Researcher: The target is the putative metal-dependent hydrolase GXP70_22675, with this sequence: MPEQLKYPIGRFAAPGDITAGMRNEWIEEIAALPRLLREAVSGLTEEQLGTPYRDGGWTVRQVVHHLPDSHMNSFIRFKLALTEEKPTIKPYDESAWAELPDAKGAPVEASLSLLEALHERWVALLRSMDEAAFARVFVHPETGREIRLDTNLGIYAWHGKHHLAHITGLAKRSGW

The starting minibinder is: DEDVEDEIEEAEEVLEELLDRWENHDVVLAFLFFQAFEDLKDAAEDDEAEYRAAYREFLRLARYAVRRAEQ

Predicted complex (target, then binder):
């Protein structure tokens, strides 16, 4: 069961050819995430929010705060790739950010509201992009490899569902 | 070739070990590591130079990912 707890919806598998239909589906998944996250944590107690989704994993609170941390970085990368030619992005240390005092202790409402506003802006941007815009890239500095924005869209549609499933899976197993 | 088949099997084991520890880390890097493995498998069907380049790239990413995971 450890693999199912770590990857409750499996791993992202990039399709060989990303179609307009796939992009539209992923945009709608990103659009839906903030509501689904709020629903998933609505009514949870402080004890429940402090519960790891698996042995050695993040608490529900840490997962909630991680989502806007991760997705604001992705939103910035979209803007960089749309306004610069093959910009190099700056990776961040996700584990270190999750251990900061705000990630461990701030009220989840702060991140729920942040994610809602962030995704409103992000989805507006995504819906404005044509095929040429989705073909633009950014560069990951450690690898030197280019990532297309349509690929990055699919990665982050998966990423939101991945972490949502950490929370909903825990709630189901725990009878919450 | 048996040597190539052995190298791909070893690479898959490295990939699986790293991805097992990567559920909360840099998701773009995880994708790039997976892509490097797929490139390696594809190159095994092409020629020796392409295969060797893909193998070197996979090893480079694996070394970086191990360093990140040790932090």
């Amino acid at each position: 069961m450890p693999e199912q707890l770590k990857y409750p919806i499996g791993r992202f598998a990039a399709p060989g050819d990303i179609t307009a239909g796939m992009r539209n589906e992923w945009i709608e998944e990103i659009a839906a995430l903030p509501r689904l996250l709020r629903e998933a944590v609505s009514g949870l107690t402080e004890e429940q929010l402090g519960t790891p989704y698996r042995d050695g994993g993040w608490t529900v609170r840490q997962v909630v705060h991680h989502l806007p941390d991760s997705h604001m970085n992705s939103f910035i990368r979209f803007k960089l790739a749309l306004t610069e030619e093959k910009p190099t992005i700056k990776p961040y240390d996700e584990s270190a950010w999750a251990e900061l005092p705000d990630a461990k202790g701030a009220p989840v409402e702060a991140s729920l509201s942040l994610l809602e506003a962030l995704h409103e802006r992000w989805v507006a941007l995504l819906r404005s992009m044509d095929e040429a815009a989705f073909a633009r890239v950014f560069v990951h500095p450690e690898t030197g490899r280019e990532i297309r924005l349509d690929t990055n869209l699919g990665i982050y549609a998966w990423h939101g569902k991945h972490h949502l499933a950490h929370i909903t899976g825990l709630a189901k197993r725990s009878g919450w | 070739d048996e040597d190539v088949e052995d190298e791909i099997e070893e690479a898959e084991e490295v990939l699986e070990e790293l991805l097992d520890r990567w559920e909360n880390h840099d998701v773009v890097l995880a994708f790039l590591f997976f892509q490097a493995f797929e490139d390696l498998k594809d190159a095994a069907e092409d020629d020796e130079a392409e295969y060797r380049a893909a193998y070197r790239e996979f090893l480079r990413l694996a070394r970086y990912a191990v360093r990140r995971a040790e932090q």

Modeller: All the structures, and every gain, loss or lack of change described here, are computed rather than measured.

Researcher: What does L29I+A36Y do in the binder's second helix?

Modeller: The calculation disfavors it. Ile29 lies against target His140, as leucine did. Ala36 only grazed target Arg145, whereas tyrosine reaches both it and Thr143, while binder Leu61 loses its contact with Thr143. The large ring may displace a neighbor instead of filling empty space, though the mutations can't be judged separately.

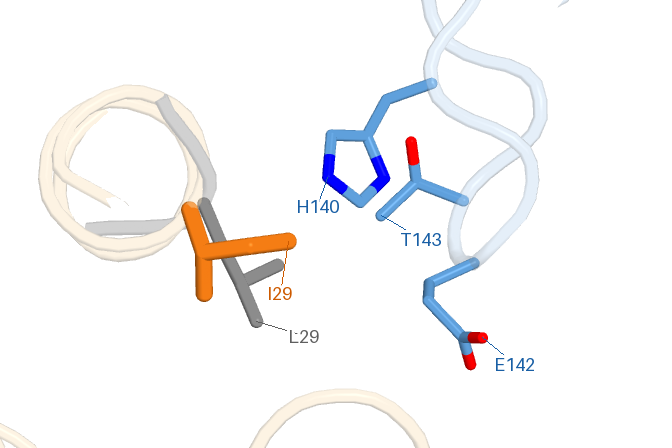
L29I is shown near target His140, Glu142 and Thr143, with the old side chain gray, the new one orange and target residues blue. In every panel, a dashed line is a polar contact in that particular model; some don't hold up in repeat predictions, and the text doesn't count them.

Researcher: And D39E+E57I?

Modeller: That pair is strongly disfavored. Binder Asp39 and Glu57, on the second and third helices, both form salt bridges with target Arg145. Glu39 keeps its bridge, but uncharged Ile57 hardly reaches the arginine. Losing that charge pairing is a plausible cost, and the longer acid at 39 may contribute. The starting sequence remains the working design.

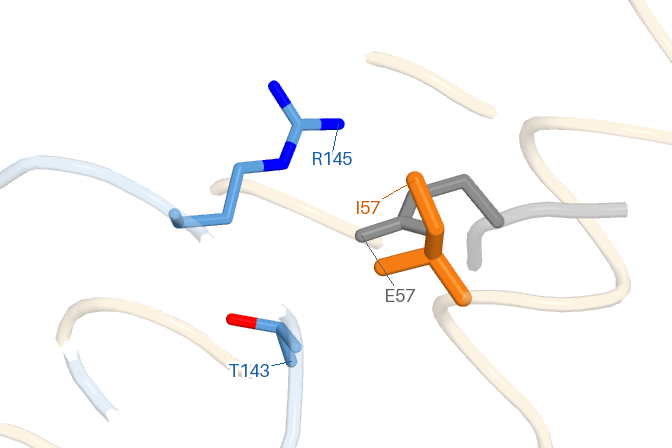
E57I is shown beside target Thr143 and Arg145.

Researcher: How about N24Q+Q71H?

Modeller: It is disfavored by the calculation. Asn24, in the loop after the binder's first helix, hydrogen-bonds to target Tyr53 and rests on Trp58. Gln24 trades these for a backbone bond with Ser95. Nearby binder residues gain bonds to target Asp93 and Glu94 but lose those to the Lys6, Tyr7 and His162 region, suggesting that the loop shifts. Terminal position 71 has little contact either way.

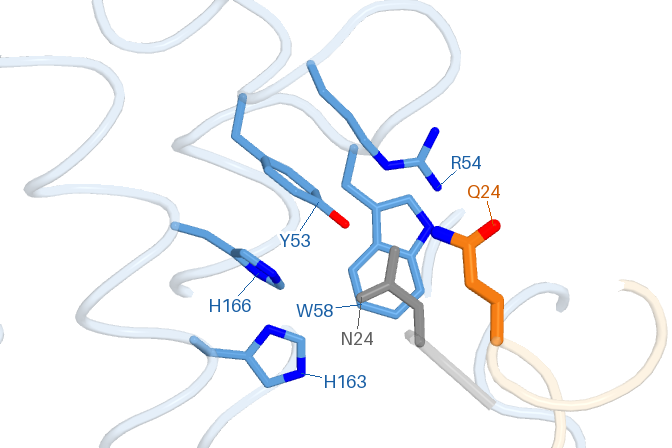
N24Q appears with target Tyr53, Arg54, Trp58, His163 and His166.

Researcher: What happens with L29V+L32K?

Modeller: The calculation disfavors the combination. Val29 still meets target His140 and adds Thr143. Binder Leu32 sits among target His140, Thr143, Arg145 and Ile147, and lysine there loses His140. It also brings a positive charge near Arg145, probably a poor substitute for a hydrophobic side chain.

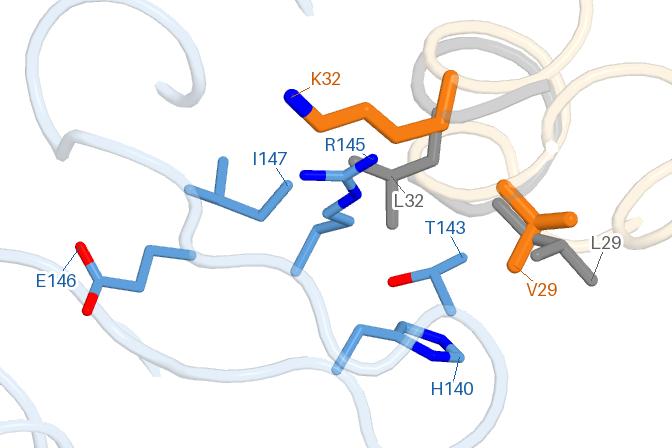
L32K and L29V are drawn with target His140, Thr143, Arg145, Glu146 and Ile147.

Researcher: What about E23Q+H25N in the binder's loop?

Modeller: This is heavily disfavored. Glu23 forms a salt bridge with target Arg54, hydrogen-bonds to Tyr53, makes backbone-mediated bonds with Tyr7 and His162, and lies along Lys6 and Tyr7. Gln23 has only glancing contacts. Asn25 gains a backbone bond to target Glu94, which histidine merely brushed, but binder Asp20 loses its hydrogen bond with Lys6. Since glutamine is so similar in shape, the charge at 23 may be what holds this network together.

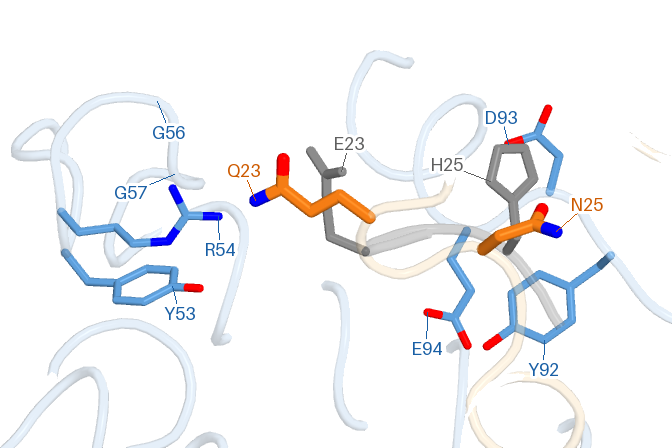
E23Q and H25N are shown near target Tyr53, Arg54 and Glu94, with the old binder laid onto the new pose.

Researcher: How does Q35E+L61D fare?

Modeller: The calculation favors it, and it becomes the working design. Position 35, on the second helix, only skims target Arg145 before and after. On the third helix, Leu61 lay against target Thr143, while Asp61 just brushes Glu142. Binder Leu29 gains contact with Glu142, but binder Arg60, Tyr64 and Arg68 all lose interactions. Extra negative charge near Arg145 might help, but the contacts don't explain the gain.

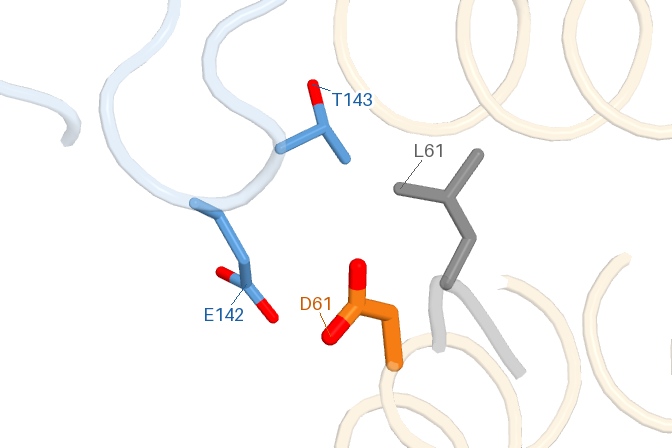
L61D is shown beside target Glu142 and Thr143.

Researcher: With those in place, what does L29Q+F31M do?

Modeller: It is strongly disfavored. Gln29 keeps leucine's contacts with target His140 and Glu142 and adds a hydrogen bond to the latter. Binder Phe31 spans a largely hydrophobic patch of target Phe12, Ala14, Ile147, Thr151 and Ile155, of which methionine retains only Thr151 and Ile155. Either the reduced coverage or the polar residue at 29 could be responsible.

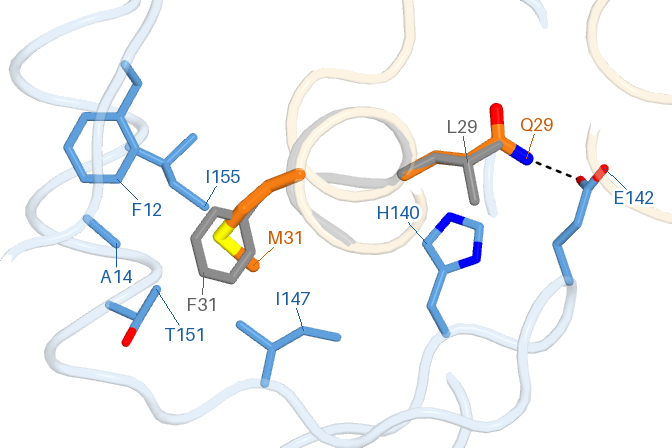
F31M and L29Q appear among target Phe12, Ala14, His140, Glu142, Ile147, Thr151 and Ile155.

Researcher: And E16R+E57L?

Modeller: Here the calculation disfavors the change. Glu16, on the binder's first helix, forms a salt bridge with target Arg11, and arginine in its place makes no lasting contact. Position 57 no longer holds on to the target in the working design, and leucine doesn't alter that. Replacing an attractive charge pair with like charges is the likelier cost.

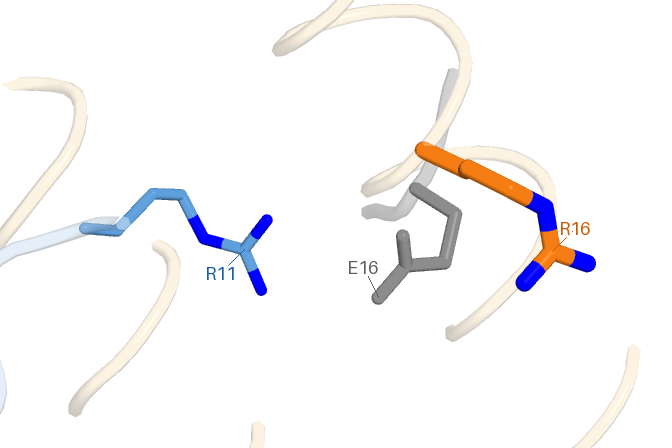
E16R is shown with target Arg11.

Researcher: What comes of D26I+E35R?

Modeller: It is disfavored by a wide margin. The binder can't be placed reliably, so there are no new contacts to interpret. Asp26, in the loop, had hydrogen-bonded to target His140, which an isoleucine side chain cannot do, and had a backbone bond with Glu94. Arg35 would put positive charge near target Arg145. Either change might unsettle the complex.

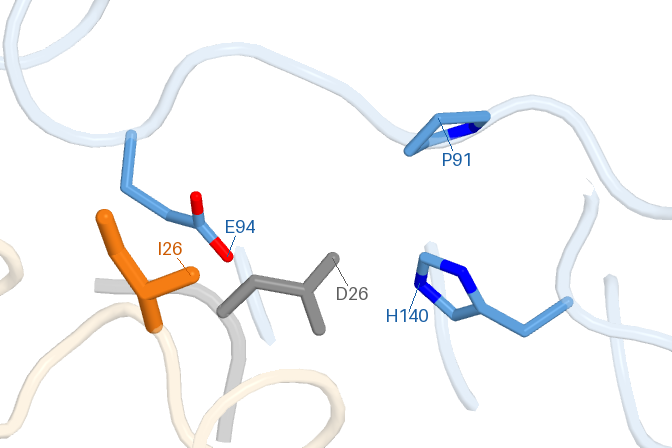
D26I is drawn with target Pro91, Glu94 and His140.

Researcher: What about L19Y+V27P?

Modeller: This pair is favored by the calculation and joins the working design. On the first helix, Tyr19 keeps leucine's backbone bond with target Tyr7 and its contact with Arg11, and now also leans on Tyr7. Pro27 retains valine's contacts with target Ile155, Tyr156 and His159, giving up Trp158. Binder Asp26 gains a salt bridge with target Arg77, and binder Val28 exchanges His140 for Ile155. Proline often suits the start of a helix, so it may steady the second helix while tyrosine adds surface, but neither can take sole credit.

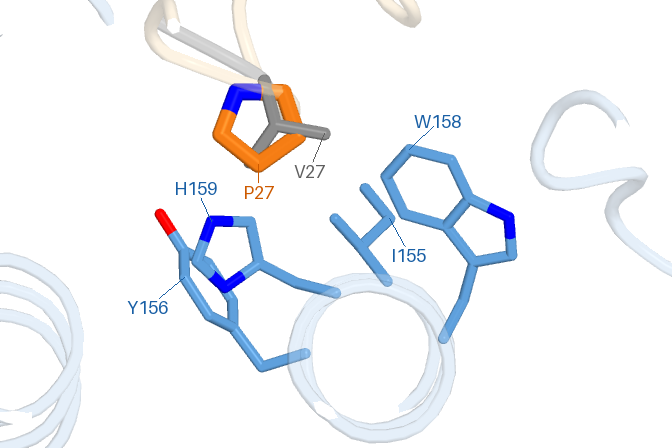
V27P is shown against target Ile155, Tyr156, Trp158 and His159.

Researcher: How does N24H+H25G compare with that?

Modeller: The calculation strongly disfavors it. Binder His24 preserves asparagine's bond to target Tyr53 and contact with Trp58, and also presses against Tyr53 and Gly57. Gly25, like the histidine before it, scarcely meets the target. The contacts show no obvious cause, though glycine could make the loop too flexible, or the ring at 24 could fit awkwardly.

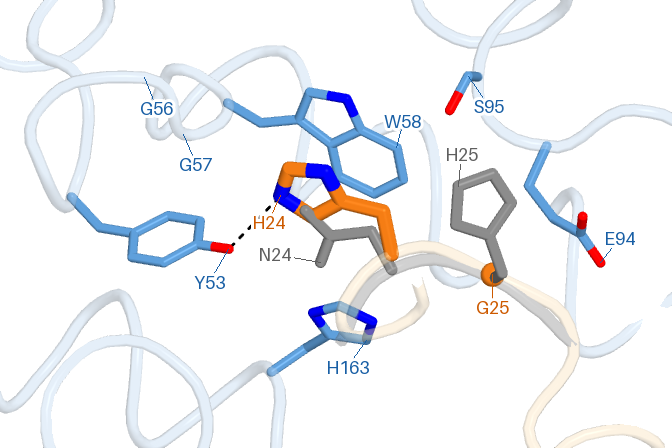
N24H and H25G appear near target Tyr53, Gly57, Trp58, Glu94 and Ser95.

Researcher: And E16D+N24H?

Modeller: That too is strongly disfavored. The shorter Asp16 still bridges to target Arg11, and His24 again keeps Tyr53 and Trp58 while adding Gly57. Binder Ala36 loses its contact with target Arg145. Histidine at 24 is common to this round and the previous one, which casts suspicion on it without isolating it.

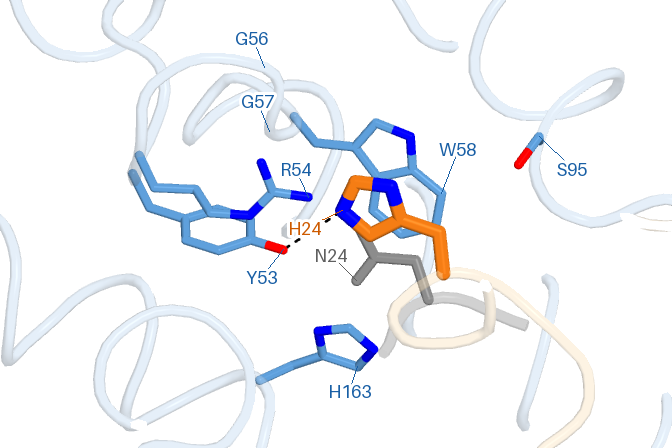
N24H is shown with target residues including Tyr53, Gly57 and Trp58.

Researcher: What does H25E+L32N give?

Modeller: The calculation disfavors it. Binder Glu25 gains a hydrogen bond to target Ser95 but sits near the like charges of Asp93 and Glu94. Asn32 hydrogen-bonds to target Thr143 and stays against Arg145, yet loses leucine's contacts with His140 and Ile147. As with lysine earlier, a polar residue at 32 seems to sacrifice useful packing.

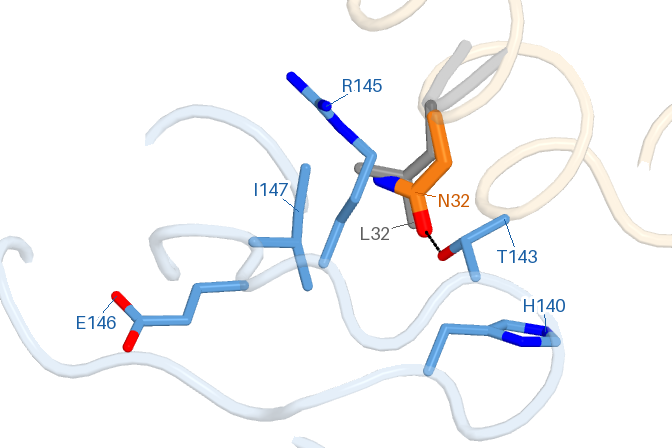
L32N is drawn with target His140, Thr143, Arg145, Glu146 and Ile147.

Researcher: How about N24L+L29G?

Modeller: It is sharply disfavored. Leu24 touches target Trp58 and Ser95 but loses the hydrogen bond to Tyr53, and binder Asp20 and Glu23 lose backbone-mediated bonds with target Lys6 and Tyr7. Gly29 has no side chain to cover target His140 and Glu142, and glycine also tends to weaken helices. Both mutations probably cost something.

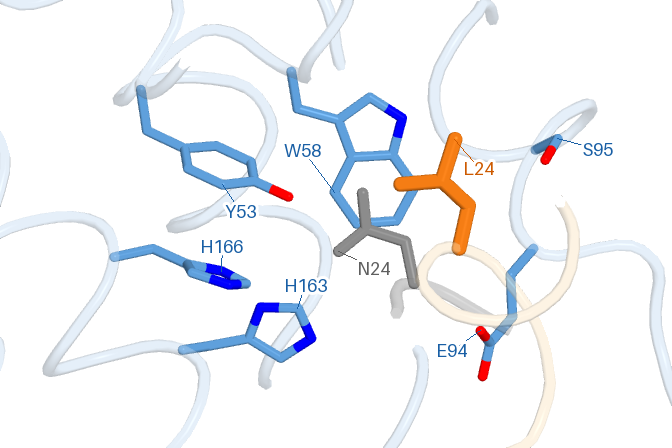
N24L appears with target residues including Tyr53, Trp58 and Ser95.

Researcher: And Y19F+L29K?

Modeller: The calculation disfavors that strongly. Phe19 keeps the backbone bond with target Tyr7 and the contact with Arg11, but no longer leans on Tyr7. Lys29 retains target His140 and Glu142 and even forms a salt bridge with Glu142, while binder Leu32 replaces Phe33 against Thr143. As with Gln29, a new polar interaction is not enough to carry the pair, perhaps because leucine fits this surface better.

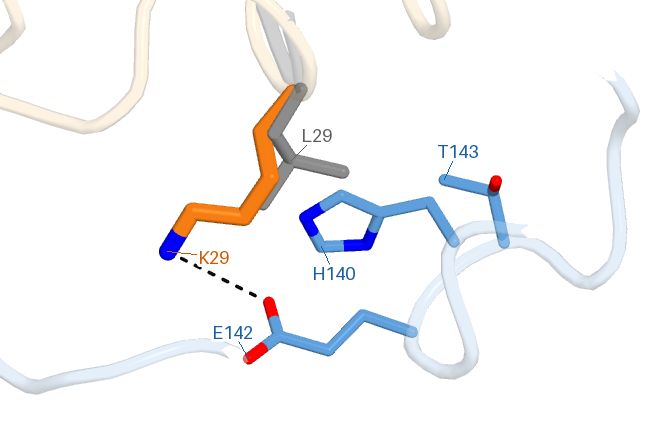
L29K is shown beside target His140, Glu142 and Thr143.

Researcher: What happens with H25M+F31E?

Modeller: The calculation is about neutral, and the working design stays as it is. Met25 only brushes target Glu94 and Ser95, as histidine did. Glu31 keeps target Phe12, Ile147 and Ile155 but loses Ala14 and Thr151. The contacts don't explain why an acid is tolerated on this hydrophobic patch. Unless methionine is compensating, the ring at 31 is dispensable, which points toward Gln29 in the earlier L29Q+F31M result.

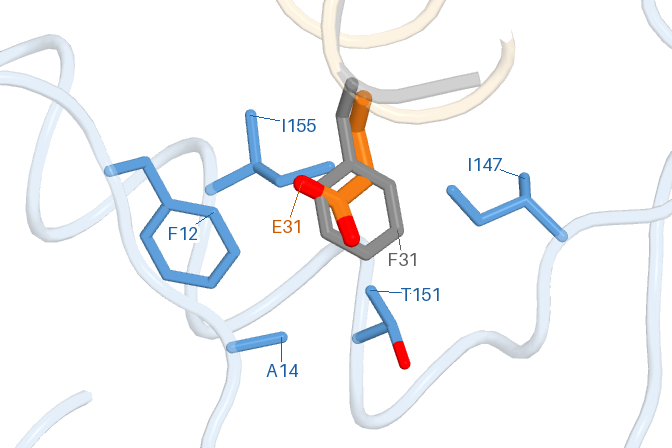
F31E is drawn among target Phe12, Ala14, Ile147, Thr151 and Ile155.

Researcher: And E23A+H25Y?

Modeller: It is strongly disfavored by the calculation. Ala23 keeps only a contact with target Tyr7, losing the Arg54 salt bridge and the hydrogen bonds. Tyr25 settles against target Asp93 and makes a backbone bond with Glu94, but binder Glu16 loses its bridge to Arg11 and Asp20 its hydrogen bond with Lys6. This echoes the Gln23 round and suggests that Glu23 helps position the first helix.

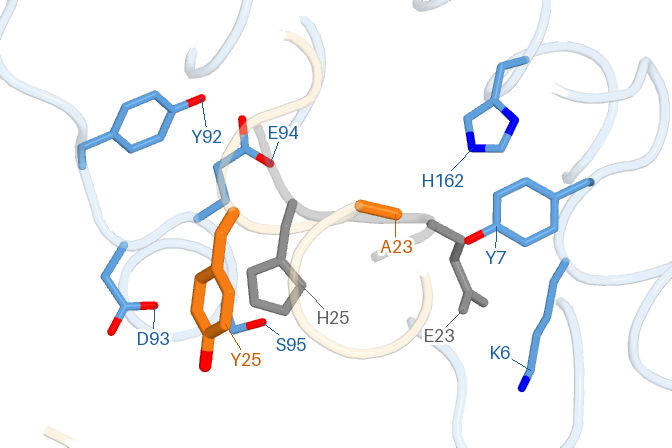
E23A and H25Y are shown with target residues including Lys6, Tyr7, Asp93, Glu94 and His162.

Researcher: Which design comes out best overall?

Modeller: The one carrying Q35E+L61D and L19Y+V27P. The calculation favors it strongly over the start, and its predicted interface is confident. Its sequence is: DEDVEDEIEEAEEVLEELYDRWENHDPVLAFLFFEAFEDLKDAAEDDEAEYRAAYREFLRDARYAVRRAEQ

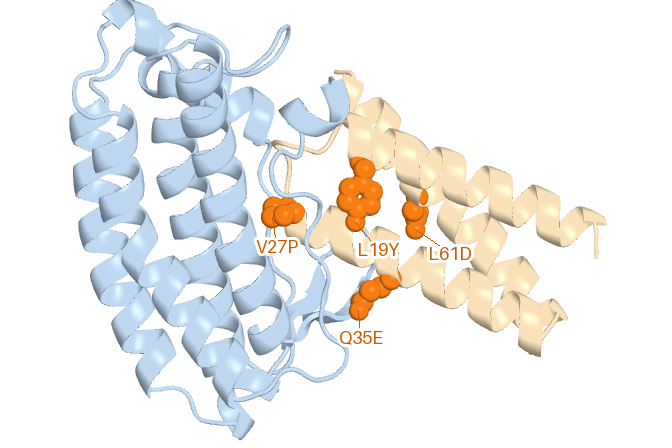
The whole final complex is shown with the target pale blue, the binder pale orange and side chains that differ from the start as orange spheres.

Researcher: So what does this target want from a binder?

Modeller: The predictions favor acids facing its positive residues: binder Glu16 with target Arg11, Asp20 with Lys6, Glu23 with Arg54, Asp26 with Arg77 and Asp39 with Arg145. Glu23 appears especially important, along with a compact Asn24 that bonds to target Tyr53 and rests on Trp58.

They also favor hydrophobic side chains along the second helix: binder Pro27 and Val28 against target Ile155 and Tyr156, and Leu29 and Leu32 around His140. Phe31 covers the patch around target Phe12, though it may be replaceable. Tyr19 against target Tyr7 and Arg11 is favored together with Pro27, and Glu35 together with Asp61.

The predictions argue against positive charges near target Arg11 or Arg145, removing the acid at binder 23 or 26, enlarging 24, and placing polar residues at 29 or 32, even when these add a hydrogen bond or salt bridge. Because the mutations came in pairs, each single-position preference remains an inference.